Substitutions in a minibinder against a Kitasatospora recombinase family protein

The target is a recombinase family protein from Kitasatospora, or possibly one domain of it.

Target sequence: MTLSPARARAAIYLRCYPYDRWEMLSQLHALQDHAAALGLACPRVLIDSVGSSCLERAGLRSLLAMAAAGDVDTVLVPGPWAFSLDEPTARSVAGFLHSTGAQVVELPRGLCAA

Starting binder: GERAVRIIRELAKEGSDDPEKRERVWRSLEEEARRGASVEDLEEVTALYPEYRGDAALADILVNYFLLVLEANQ

A model of the two together, with the target as the first chain:
């Protein structure tokens, strides 16, 4: 296992469907603030705004590819529903990220703008 | 699951740099996904990732298989 010794490489993953620009920016800002509070520099931002199949979610595909390449250590999401509203599917995505050595960090409930 | 794990492990042992072998392996994995691989079966497949760290071709196969199984089960 190879870890970045001093800093985690971070990504933010959001799913905003149906698309709402104001809600998306609110969630993004909350996640960027949380990343900063954790000392995570400049997370890569990946956003999906389609309600279609997992194969058409380019942000999710990029996230999984980055994790598999060892290019991300921390993934920030507003909650597990960003991966899927189907709980077993959301758990499988989180499990994949975990198996690559990445950790999944959710917003604390008080910080999630709901 | 268990069959997909064996397919992936065999490719990893023999090396993933042969494009024709990779294509045959991918077709076998695609068939497994469409025959009814479940989301729950993915845990065993994703546990293989530490063995593939640094092998971009195998990592790509893992990501594509993972997404295909998720799509087949939505």

All structures and outcomes here are computed, not measured, and each effect comes from comparing predicted interfaces.

1. Glu71 to Lys, in the binder's helix 4, gives about as good a predicted binder as the parent, the best design so far. Glutamate hydrogen-bonds to target Ser53 and the Cys54 backbone and touches Leu55, whereas lysine finds no lasting partner. These contacts therefore seem dispensable. The parent keeps Glu71.

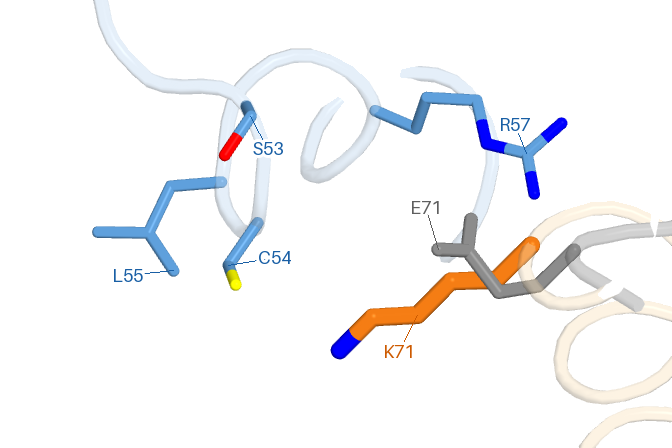
Binder Glu71 to Lys near target Ser53, Cys54, Leu55 and Arg57, with the old side chain gray, the new one orange and target residues blue. Throughout, dashed lines are the polar contacts of just the one model drawn; the text goes by what most predictions agree on, which may be fewer bonds.

2. Leu70 to Thr, also in helix 4, makes a poorer predicted binder. Leucine rests against target Cys54 and Thr89, but with threonine the binder cannot be placed reliably. A shorter, more polar side chain probably cannot fill the same space, and Leu70 stays.

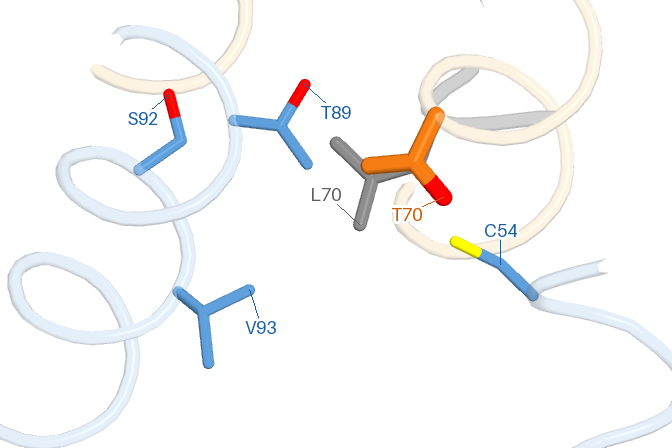
Binder Leu70 to Thr near target Cys54, Thr89, Ser92 and Val93.

3. Tyr49 to Phe, in helix 3, yields a better predicted binder and becomes the parent. Removing the hydroxyl sacrifices a hydrogen bond to the target's Ala68 backbone, but the ring keeps its packing against Ala68, Ser99 and Thr100 and now reaches Phe96. This nonpolar contact appears to outweigh both the lost bond and the loss of binder Leu70's contact with target Cys54 and Glu71's with Ser53.

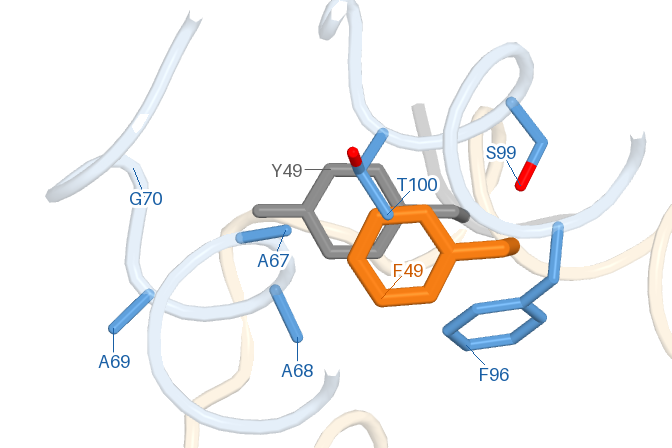
Binder Tyr49 to Phe near target Ala68, Phe96, Ser99 and Thr100.

4. With Leu42 to Ile, in helix 3, the variant is a poorer predicted binder. Leucine only grazes target Ser92, and isoleucine makes no consistent contact. So small a difference hardly explains the result, although branching next to the backbone may suit the helix less well. Leu42 is retained.

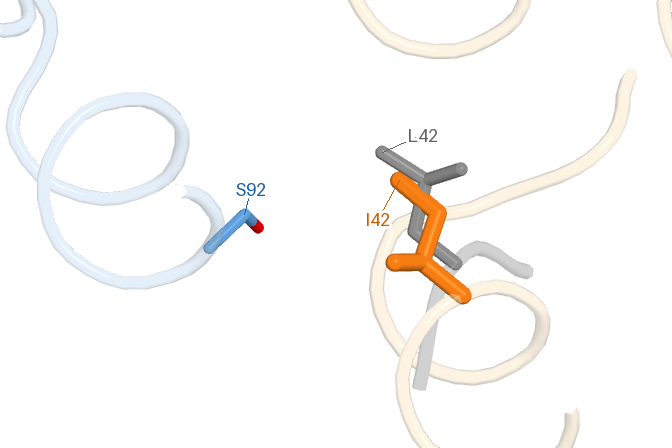
Binder Leu42 to Ile near target Ser92.

5. Phe49 to Trp produces a poorer predicted binder and is dropped. Tryptophan still meets target Ala68, Ser99 and Thr100 but, like tyrosine, misses Phe96. The larger ring seems unable to settle as phenylalanine does, and the return of the Leu70 and Glu71 contacts lost in variant 3 does not compensate.

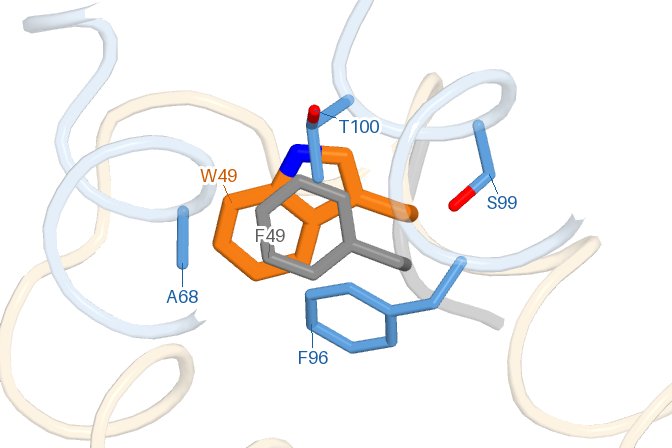
Binder Phe49 to Trp near target Ala68, Phe96, Ser99 and Thr100.

6. Leu42 to Phe is a poorer predicted binder than the parent. The new ring reaches target Phe96, but the binder shifts: its Thr46 loses Phe96, and its Phe49 loses both Phe96 and Ala68. Binder Tyr52 and Ala59 now touch Ala68, yet the added bulk appears to displace better packing than it creates. Leucine remains.

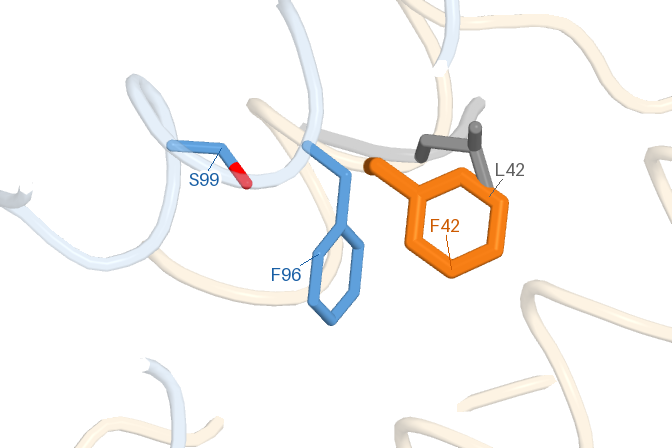
Binder Leu42 to Phe near target Phe96 and Ser99, with the old binder laid onto the new pose.

7. Pro50 to Arg, in helix 3, gives a far better predicted binder and is carried forward. Both side chains lie against target Ser99, so the local contact does not explain the gain. Elsewhere, binder Val39 gains contact with target Pro88 and binder Asn73 hydrogen-bonds to Thr89, while binder Arg53 loses a bond to the Thr100 backbone and Phe66 leaves Ser92. Replacing a rigid proline, which lacks a backbone NH, may let the helix seat differently.

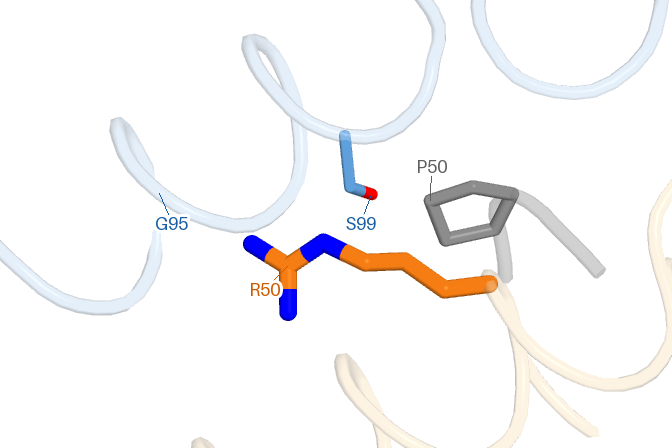
Binder Pro50 to Arg near target Gly95 and Ser99.

8. Phe66 to Arg, in helix 4, leaves a far poorer predicted binder. Phenylalanine sits against target Leu64, Val93 and Phe96, and with arginine no dependable binding arrangement emerges. Burying a charge among these hydrophobic side chains is likely to be costly, and the parent keeps its ring.

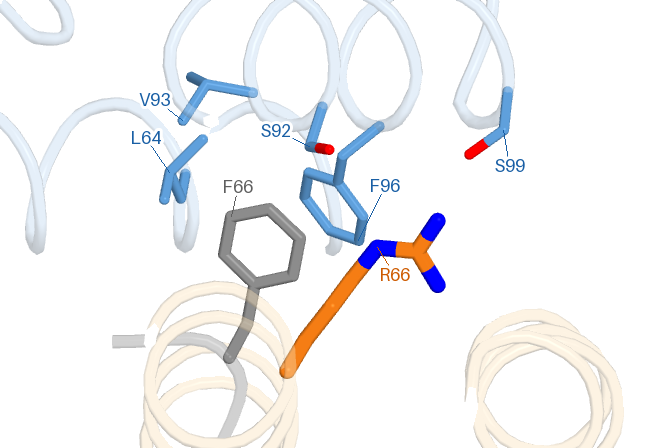
Binder Phe66 to Arg near target Leu64, Ser92, Val93, Phe96 and Ser99.

9. A poorer predicted binder results from Phe49 to Ile, so Phe49 stays. Isoleucine holds target Phe96, Ser99 and Thr100 but loses Ala68, and the hydrogen bonds from binder Arg53 and Asn73 also disappear. Of the four residues tried here, only phenylalanine touches both Ala68 and Phe96, which suggests that spanning them matters.

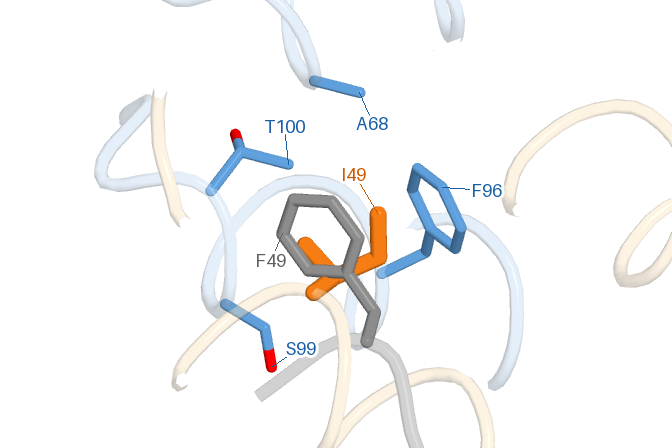
Binder Phe49 to Ile near target Ala68, Phe96, Ser99 and Thr100.

10. Leu42 to Ile, now in the parent carrying Arg50, makes a far poorer predicted binder and is again discarded. Leucine packs against target Ser92 in this parent, while isoleucine only brushes it. Despite a few new contacts, binder Val39, Thr46 and Leu70 lose target Pro88, Phe96 and Val93, respectively. Leucine's shape may help position both helices.

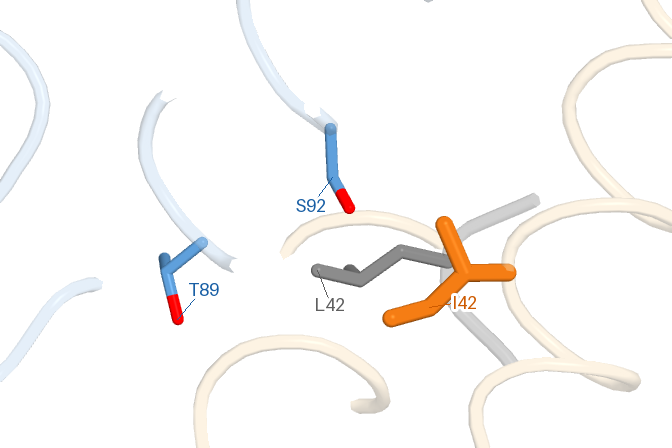
Binder Leu42 to Ile near target Thr89 and Ser92.

11. Val39 to Ile, in helix 3, is a far poorer predicted binder. The longer side chain keeps target Pro88 and adds Thr89, but binder Asn73 loses its hydrogen bond to that threonine. Binder Leu42 also parts from target Ser92, and Leu70 from Val93. One extra carbon may be enough to crowd this site, and valine is kept.

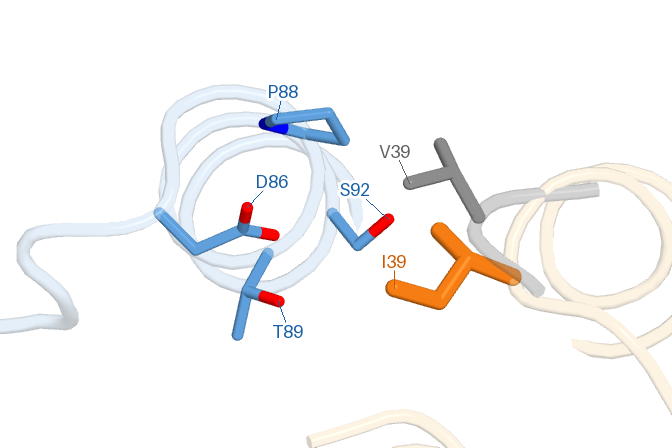
Binder Val39 to Ile near target Asp86, Pro88, Thr89 and Ser92.

12. Glu71 to Tyr gives a poorer predicted binder and is not adopted. Glutamate's contact with target Cys54 is exchanged for one with Leu55, and binder Gln74 picks up Ser53. These contacts do not clearly account for the decline. Since lysine was tolerated earlier, the bulky ring is a likelier cause than the loss of negative charge.

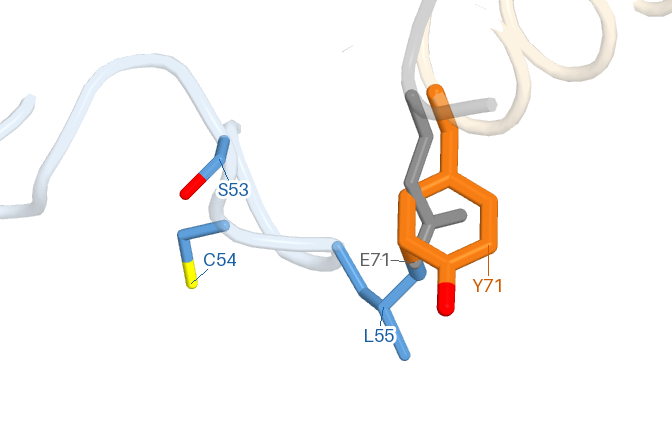
Binder Glu71 to Tyr near target Ser53, Cys54 and Leu55.

13. Val63 to Thr, in helix 4, leaves predicted binding essentially unchanged. Threonine resembles valine in shape and keeps target Leu64 and Phe96 while trading Ala65 for Ala68. Binder Asn64 loses its hydrogen bond to target Arg61, and binder Leu67 leaves Leu60, at no evident net cost. The parent retains valine.

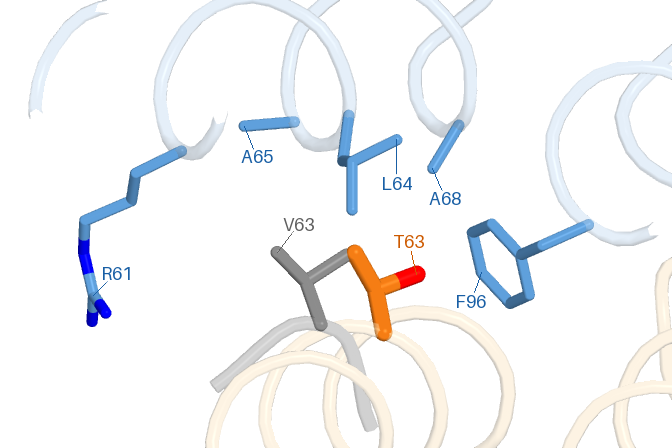
Binder Val63 to Thr near target Arg61, Leu64, Ala65, Ala68 and Phe96.

14. Phe66 to Gln makes a far poorer predicted binder. As with arginine, the ring's packing against target Leu64, Val93 and Phe96 gives way to an uncertain placement of the binder. Glutamine is neutral, so charge alone cannot explain both results, and the site apparently needs a large nonpolar group. Phe66 stays.

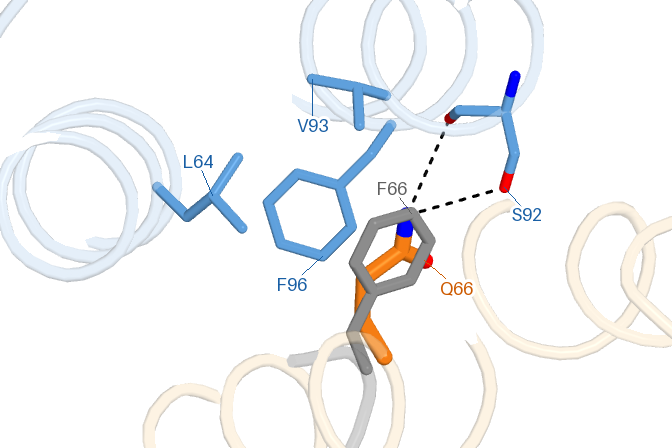
Binder Phe66 to Gln near target Leu64, Ser92, Val93 and Phe96.

15. Ala59 to Trp, in helix 4, yields a far poorer predicted binder and is set aside. Alanine has no regular contact with the target. Tryptophan reaches target Ala68, but binder Phe49 loses Ser99. The large ring may intrude on Phe49, which also uses Ala68, though one lost contact does not fully explain the drop.

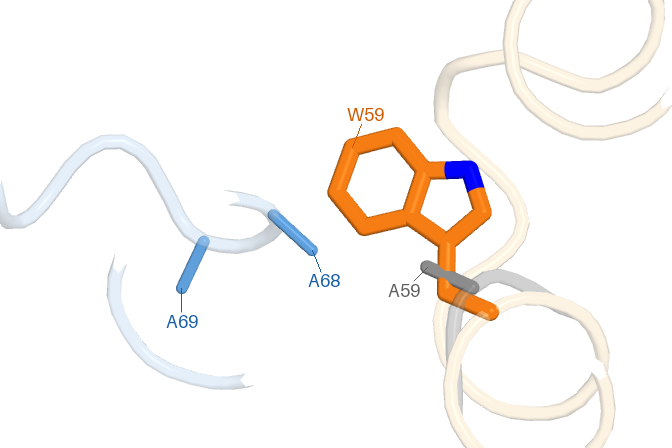
Binder Ala59 to Trp near target Ala68 and Ala69.

16. Leu67 to Tyr, in helix 4, is a better predicted binder and becomes the parent. Tyrosine gives up target Leu60, preserves packing against Arg61 and Leu64, and hydrogen-bonds to the Arg57 backbone. Binder Glu71 now forms a salt bridge with Arg57 and Val63 reaches target Ala68, while binder Asn64 loses its bond to Arg61. A ring with a polar tip seems well suited to this junction of a target helix and loop.

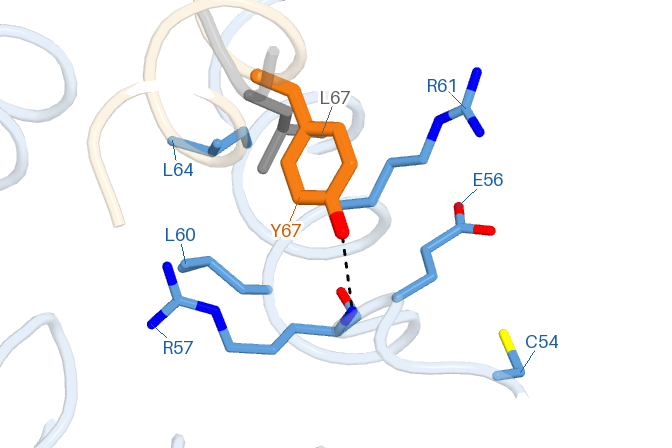
Binder Leu67 to Tyr near target Cys54, Glu56, Arg57, Leu60, Arg61 and Leu64.

The best design combines Tyr49 to Phe, Pro50 to Arg and Leu67 to Tyr. It is a far better predicted binder than the starting design, with a confidently modelled interface.

Final binder: GERAVRIIRELAKEGSDDPEKRERVWRSLEEEARRGASVEDLEEVTALFREYRGDAALADILVNYFYLVLEANQ

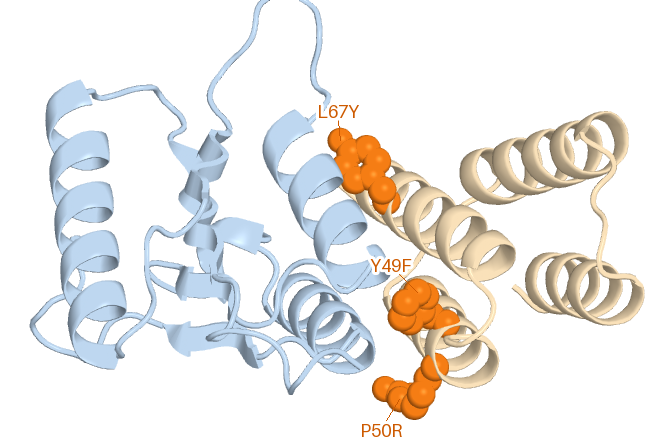
The whole final complex, with the target pale blue, the binder pale orange and the side chains that differ from the start shown as orange spheres.

For this target, the predictions favor a hydrophobic center presented by binder helices 3 and 4. Phe66 covers target Leu64, Val93 and Phe96, Phe49 spans Ala68 and Phe96, and Leu70 lies against Leu60 and Val93. Position 63 adds a small branched side chain, either valine or threonine. Val39 against target Pro88 and Leu42 against Ser92 appear to need a close fit, since even isoleucine is disfavored at each.

Around this center, the predictions favor arginine over proline at binder position 50 and tyrosine at 67, where it can bond to the target's Arg57 backbone. Binder Arg53, Glu71 and Asn73 supply further polar contacts, to the target's Ser99 backbone, Arg57 and Thr89, though none is shown to be essential. The modelled results argue against polar replacements at binder positions 66 and 70, anything tried other than phenylalanine at 49, and bulky rings at 42, 59 and 71. A new contact is expected to help little if it unsettles the packing around it.